Target, an AcrR family transcriptional regulator from Micrococcaceae: MARTQEFDTGKALSDARNVFWDKGFDATSIADLETATGLGRSSIYHGFGSKRGLFDAVIQDYMDTVLRPRLELLRNPGVPSSGISTYLDSLSAALQKASDAGSNRGCLLLNTTAGMAGRDEAMRILIEGYQNELRDGVAGALRASDPGQTETLVLGRARTIAGLTMGALLMARLNPTEAVAMLDAASDQVSEWFPATVLIR

Starting binder: SKADLRRKLRMLRQMHRRIMELLERMLEKAEADGDPAERRRVRRAMRATRRKFFILEGDIINEMNGIGKEDNPEFLV

Predicted structure:
């Protein structure tokens, strides 16, 4: 029995996430992580291997608990509504709620694009994977809305919506008002492509 | 209690579904009538409805799980 396993991993990841969001990977020290999580250095190393190991675990948890569940709305909106519209409006609502609270921090994964991801193959693969999941999810929802579209049209439309969505998320920390406006523009564009929404029950 | 929150969430989801069903029928009618102003009004109502219920349902889910507003996964992007 490892004595350092007596901590709530989910809470530790959430606490560490907030420090990495605020300071970035490079500027975050082990001491910062000890303070934020309440874990000693020994527990952090036994649980995660290194500062990088903790960061990787934080990113993976973010993908599993934040990013992928929201992407699932593209397939399963839970209400009689288009998956794309439901997905986009959930993003704009979340950004607006965070902005009203003065706490908009953007997307933890995408915030790495200008720095760390350019020099880090593992991070590049994760971001590309997220981009592929978003684009493919939008494409699937477009096919569900109108099965008669050519694949060339579906792919072009999916890239348009995914690109605008990623642009909004990259803008979110800098200018959340514009980020919301970009998501609204994407939602309006989808509505113009499809005069009637396919009901999903 | 957690049971009360589950009942409230189920009620909200059912209300959300019913309202979206009505709005979808209104959208189909506006499209069939060739009424672009009504189409725009219904689409705005659909967006407002999706946003409102996303917030309400997310808040209940977070209360059920004991998650504070600033850290809840439902409102992160």
């Amino acid at each position: 029995m490892a004595r350092t396993q007596e901590f709530d991993t989910g809470k530790a990841l959430s606490d560490a996430r907030n420090v990495f969001w605020d300071k970035g990977f490079d500027a975050t020290s082990i001491a910062d992580l000890e303070t934020a999580t309440g874990l000693g250095r020994s527990s952090i190393y036994h649980g995660f291997g290194s500062k990088r190991g903790l960061f990787d675990a934080v990113i993976q948890d973010y993908m599993d608990t934040v990013l992928r569940p929201r992407l699932e709305l593209l397939r399963n909106p839970g209400v009689p509504s288009s998956g794309i519209s439901t997905y986009l409006d959930s993003l704009s609502a979340a950004l607006q709620k965070a902005s009203d609270a003065g706490s908009n921090r953007g997307c933890l994964l995408l915030n790495t694009t200008a720095g760390m991801a350019g020099r880090d193959e593992a991070m590049r693969i994760l971001i590309e994977g997220y981009q592929n999941e978003l684009r493919d999810g939008v494409a699937g929802a477009l096919r569900a809305s109108d099965p008669g579209q050519t694949e060339t049209l579906v792919l072009g439309r999916a890239r348009t919506i995914a690109g605008l969505t990623m642009g909004a998320l990259l803008m979110a920390r800098l200018n959340p008002t514009e980020a919301v406006a970009m998501l609204d523009a994407a939602s309006d564009q989808v509505s113009e492509w499809f005069p009637a929404t396919v009901l999903i029950r | 209690s957690k049971a009360d929150l589950r009942r409230k969430l189920r009620m909200l989801r059912q209300m959300h579904r019913r309202i979206m069903e009505l709005l979808e029928r209104m959208l189909e009618k506006a499209e069939a009538d060739g009424d672009p102003a009504e189409r725009r009004r219904v689409r705005r109502a659909m967006r407002a409805t999706r946003r409102k219920f996303f917030i309400l349902e997310g808040d209940i889910i977070n209360e059920m799980n004991g998650i504070g507003k600033e850290d809840n996964p439902e409102f992160l992007v």

The site is mostly helical. The binder's first helix lies along target G78 to P80 and reaches P195 and L199. Its second helix crosses the target's S85 to K97 stretch, with arginines pairing with target D89, D184 and D188. In the binder's tail, L76 rests against target W21, Y62 and V66, and V77 against L91, L95, G106 and L169.

All structures and rankings here are predictions, with no measured affinity behind them. Each round mutates the template, the top design up to that point, and is compared with it.

## Round 1: position 16

H16->R ranks lower. In the first helix, either side chain leans on target V79, which offers no partner for a positive charge. Binder arginines elsewhere gain and lose polar contacts, leaving no clear cause.

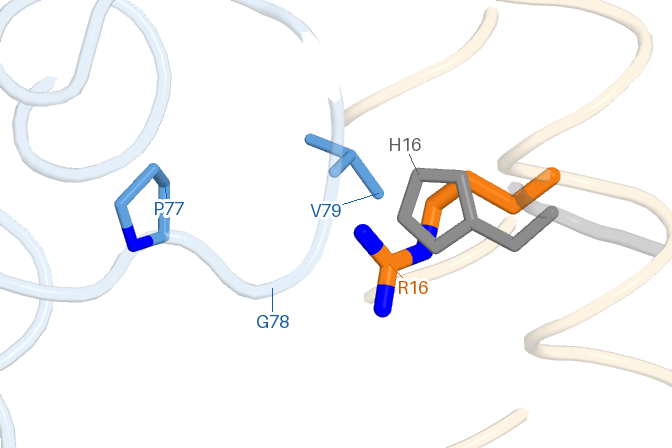
H16->R near target G78 and V79, with the old side chain gray, the new one orange and target residues blue. In every panel, a dashed line is a polar contact in that particular model; the description keeps to bonds found in a majority of the models.

## Round 2: position 54

F54->T ranks far lower. The phenylalanine, in the second helix, covers target S90, A93 and A94, small residues that leave room for a broad ring. With threonine, the binder cannot be placed reliably, plausibly because so short a side chain leaves this surface uncovered.

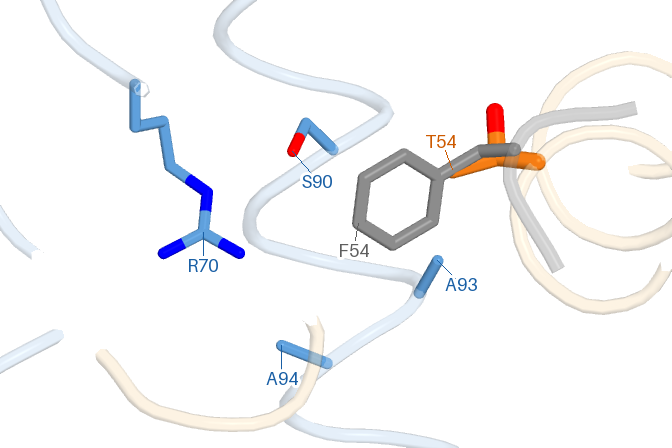
F54->T beside target S90, A93 and A94.

## Round 3: positions 55 and 73

I55->E + P73->M ranks lower. Isoleucine sits against target A93 and K97, whereas glutamate only grazes K97 despite their opposite charges. In the tail, methionine makes firmer contact with target T65 than proline does. Binder F54 also slips off A93 and A94. Lost nonpolar contact may be the cost, but the two mutations cannot be judged separately.

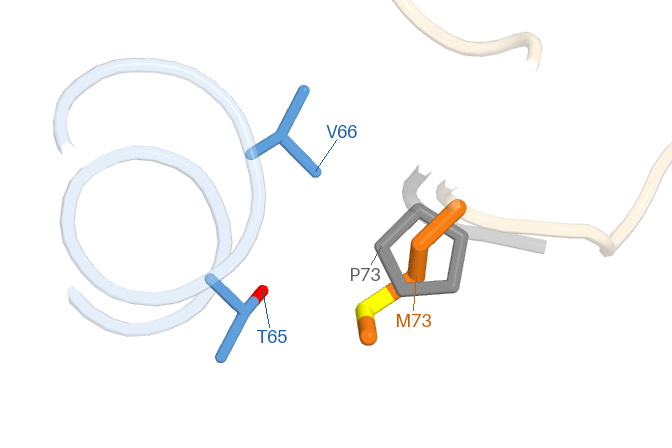
P73->M near target T65 and V66.

## Round 4: position 77

V77->I leaves the ranking about level, and the template keeps valine. Isoleucine retains target L91, G106 and L169 but loses L95. This hydrophobic pocket appears to accept an extra carbon without rewarding it.

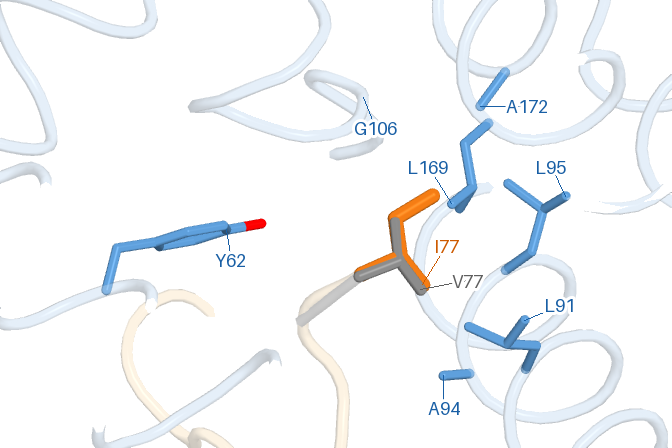
V77->I among target L91, L95, G106 and L169.

## Round 5: position 75

With F75->M, the design ranks lower. Both side chains lie against target K97, but binder F54 loses its hold on A93 and A94. A flat, rigid ring may fit along the lysine better than a flexible chain does.

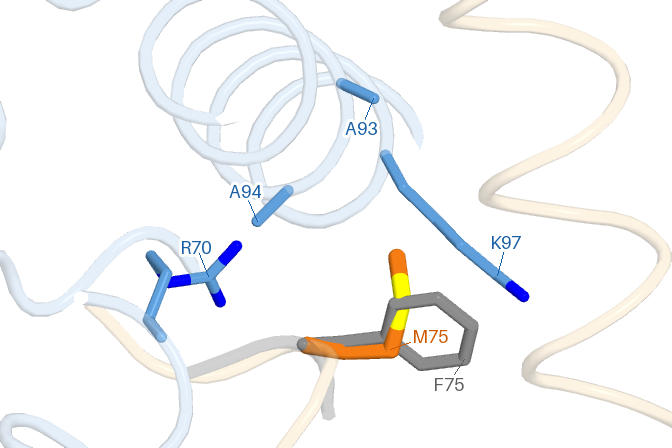
F75->M beside target A94 and K97.

## Round 6: position 50

R50->K ranks lower. From the second helix, arginine hydrogen-bonds to target S81, lies along S85 and T86, and forms a salt bridge with D89. Lysine merely brushes D89 and the target's C-terminal residues, and first-helix contacts with G78 to P80 fall away. Charge alone seems insufficient: arginine's flat guanidinium group can engage several neighbors at once.

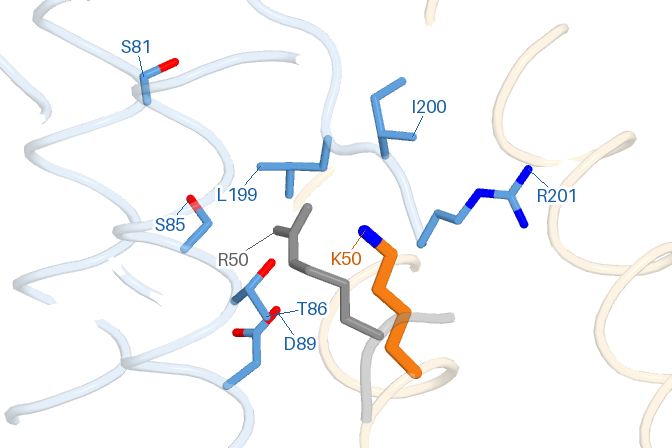
R50->K near target S81, S85, T86 and D89.

## Round 7: position 55

I55->Q ranks lower. Close contact with target A93 and K97 fades to a light touch, and binder K69 ends up near the like-charged K97. Together with round 3, this suggests that the alanine and the lysine's carbon chain suit a hydrophobic partner.

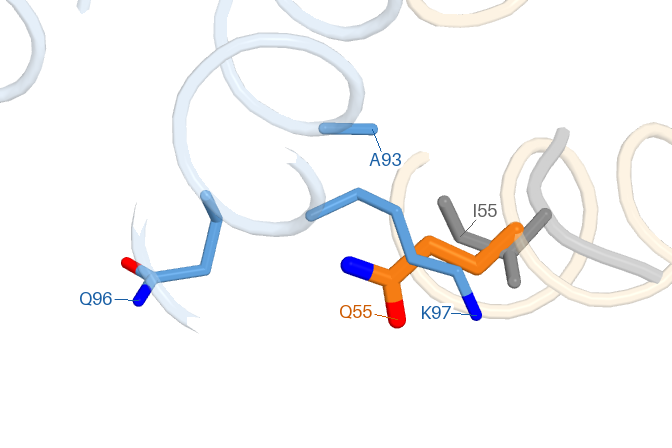
I55->Q beside target A93, Q96 and K97.

## Round 8: position 50

R50->M also ranks lower, and its placement on the target is uncertain. Methionine is long, but it cannot replace arginine's salt bridge to target D89 or donate a hydrogen bond to S81, which probably accounts for the drop.

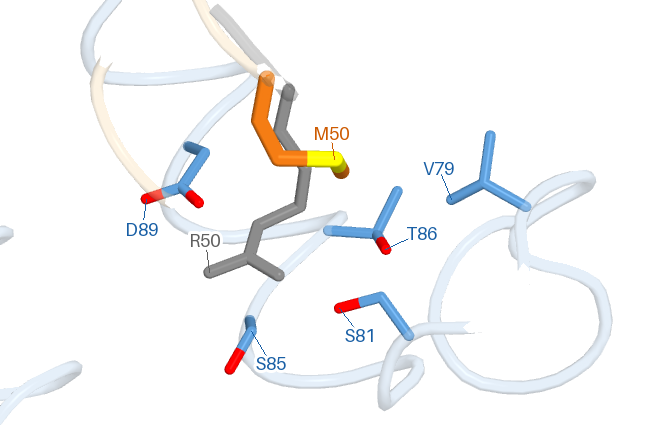
R50->M near target S81, S85 and D89.

## Round 9: position 54

F54->L drops the design far lower, leaving no dependable model of the complex. Leucine is hydrophobic and suits helices, so those properties are apparently not enough. As with threonine, the likely loss is the ring's broad coverage of target S90, A93 and A94.

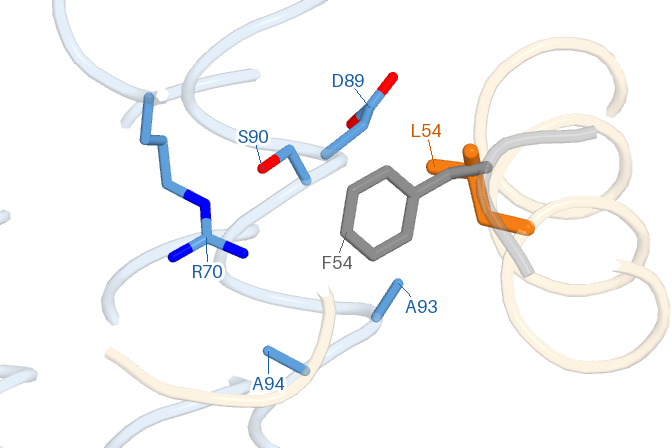
F54->L beside target S90, A93 and A94.

## Round 10: position 75

F75->N ranks lower. Asparagine still meets target K97, but binder F54 again leaves A93 and A94, as in round 5. The ring at 75 may help seat the neighboring helix on this template.

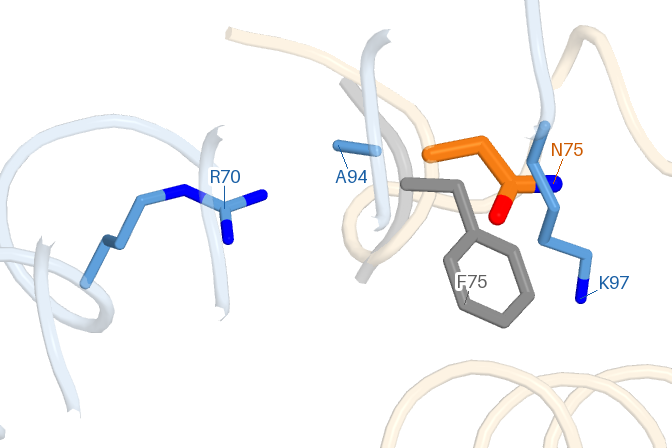
F75->N near target A94 and K97.

## Round 11: positions 54 and 77

F54->P + V77->L ranks far lower. The complex is too uncertain for either new residue's contacts to be read. Proline removes the ring over target A93 and A94 and tends to disrupt helices, making it the likelier culprit, although leucine's effect in the L91 pocket is not isolated.

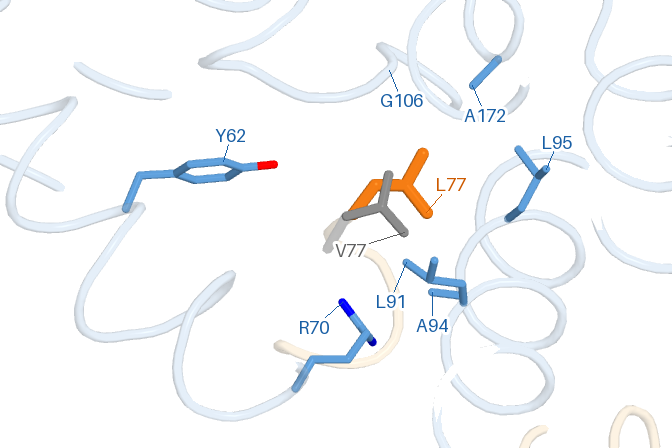
V77->L near target L91, L95 and G106.

## Round 12: position 21

E21->R ranks higher and becomes the template. This first-helix position rests on target P80 before and after. Elsewhere, binder R47 gains a hydrogen bond to the backbone of target D184 and binder R51 settles against D89, while binder R17 loses its bond to G78. Added positive charge may suit a site bearing several acids, but R21 forms no salt bridge to confirm that.

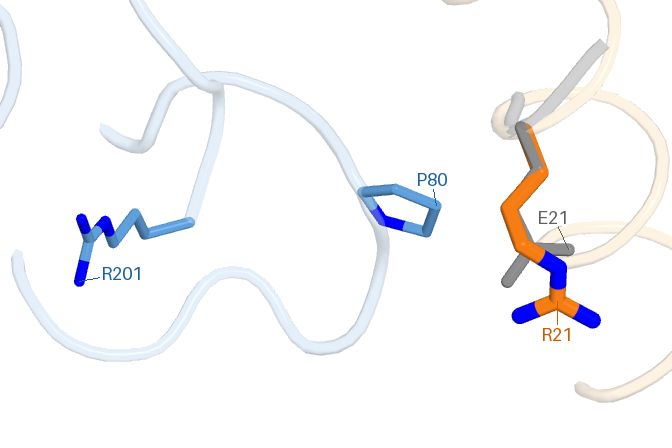
E21->R near target P80 and R201.

## Round 13: position 50

R50->L, made on the new template, ranks far lower, and no reliable binding arrangement emerges. Leucine has no polar group to offer target S81 or D89. The lysine, methionine and leucine results together suggest that this spot needs arginine's combination of charge, reach and hydrogen bonding.

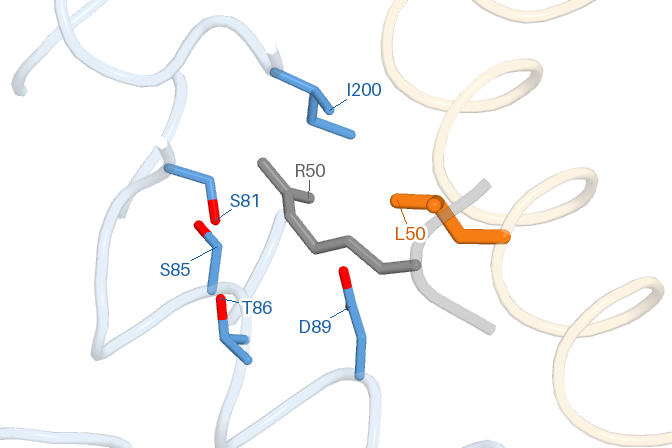
R50->L near target S81, S85 and D89.

## Round 14: position 28

E28->I ranks higher and is carried forward. Glutamate hardly reaches target A196, whereas isoleucine sits against T197. Nearby, binder E31 gains a hydrogen bond to the A196 backbone, and binder R43 and R47 gain salt bridges to D188 and D184. A nonpolar side chain probably fits the first helix better against the target's largely hydrophobic C-terminal stretch.

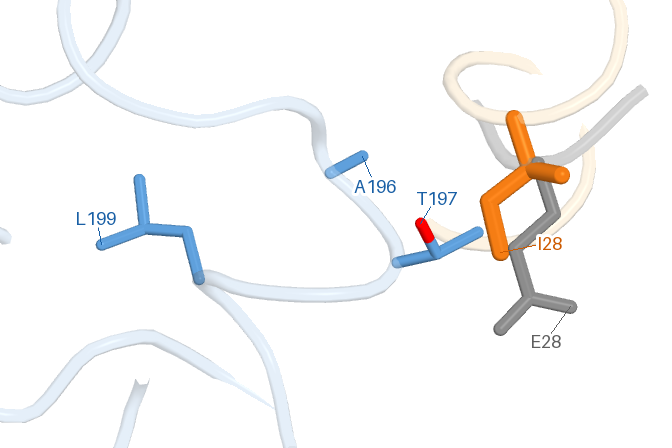
E28->I beside target A196, T197 and L199.

## Round 15: positions 43 and 74

R43->L + E74->I ranks higher, and both mutations join the template. In the second helix, leucine keeps contact with target S191 but gives up arginine's salt bridges to D188 and E192. In the tail, position 74 keeps its hydrogen bond to target R70, which uses the binder's backbone and so can survive a side-chain change. Binder I28 gains contact with target I200, and binder R39 bonds to the F194 backbone. Neither mutation can take sole credit, but the lost salt bridges are dispensable in this combination.

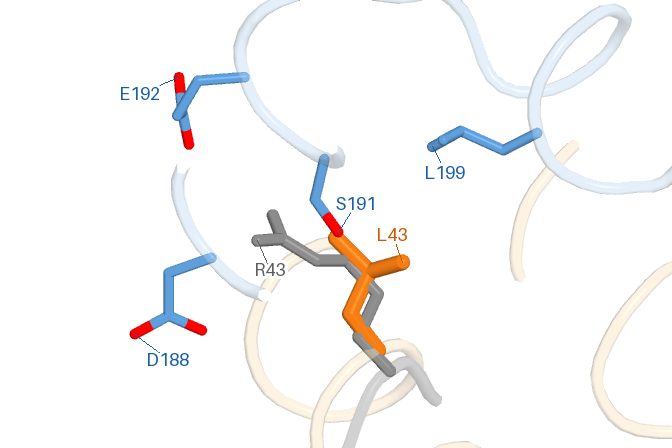
R43->L near target D188, S191 and E192.

## Round 16: position 75

F75->N, repeated on this template, ranks far lower. Contact with target K97 persists, while binder F54 picks up T86 and D89, and binder R47 and R50 lose close contact with D89 and S85, respectively. The second helix seems to shift again without the ring, though these changes do not explain the steeper fall.

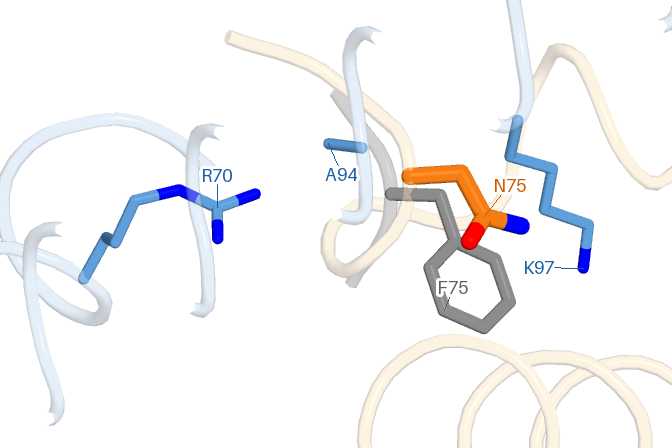
F75->N beside target R70, A94 and K97.

## Round 17: position 39

R39->M ranks about the same, so the template keeps arginine. Its hydrogen bonds from the second helix to the backbone of target S191 and F194 disappear, and methionine finds no lasting partner. These bonds at the interface's edge apparently contribute little.

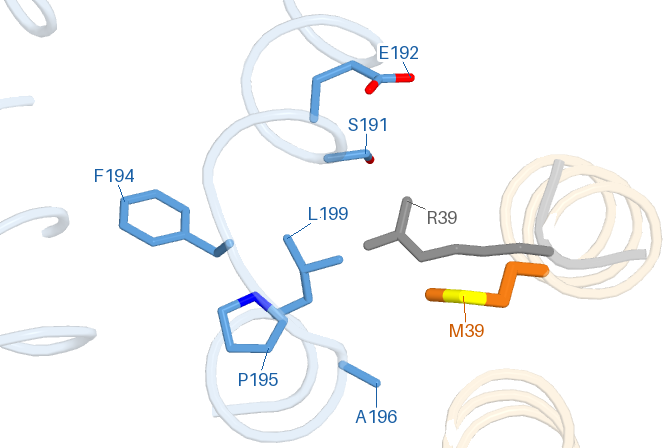
R39->M near target S191 and F194.

## Round 18: positions 70 and 75

E70->L + F75->N ranks far lower. Loop position 70 trades a glancing contact with target R17 for one with S103, and asparagine remains against K97. Binder R51 loses target D89, and binder P73 loses T65. Since F75->N alone causes a large drop, it could account for this one, and leucine does not rescue it.

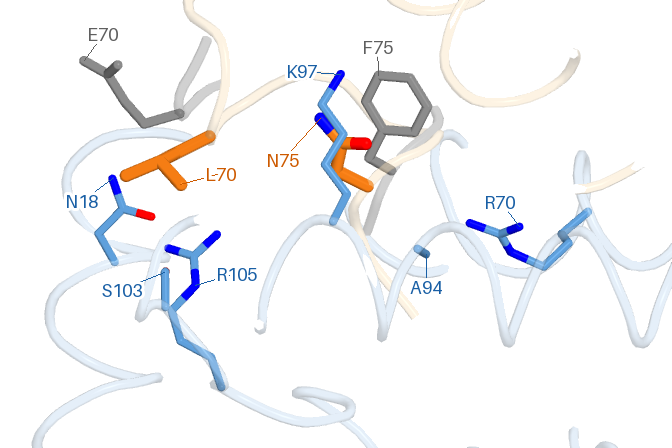
E70->L + F75->N near target K97, S103 and R105.

## What the target wants

The best design carries E21->R + E28->I + R43->L + E74->I. It ranks far higher than the start, with a confidently predicted interface.

Final binder: SKADLRRKLRMLRQMHRRIMRLLERMLIKAEADGDPAERRRVLRAMRATRRKFFILEGDIINEMNGIGKEDNPIFLV

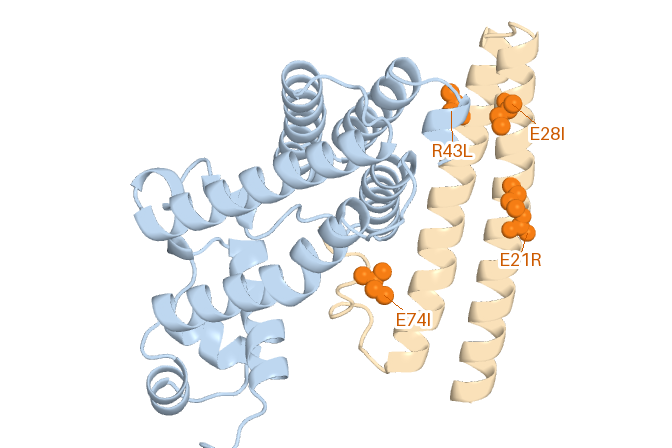
The final complex, with the target pale blue, the binder pale orange and side chains that differ from the start as orange spheres.

The predictions favor keeping an arginine at binder position 50 against target S85 and D89, a phenylalanine at 54 over the surface around S90, and another at 75 beside K97. A branched hydrophobic residue appears to suit 55, against A93 and K97, and valine or isoleucine fits the pocket at 77. Binder L76 on target W21, Y62 and V66, and the salt bridges from binder R47, D59 and D71, also feature in the final interface, though those positions are never varied.

Around this core, the predictions favor arginine over glutamate at 21, isoleucine at 28 against the target's C-terminal stretch, and leucine at 43 together with isoleucine at 74. Position 39 tolerates losing its hydrogen bonds. They argue against smaller side chains at 54 or 75, polar ones at 55, arginine at 16, and replacing R50, even with lysine.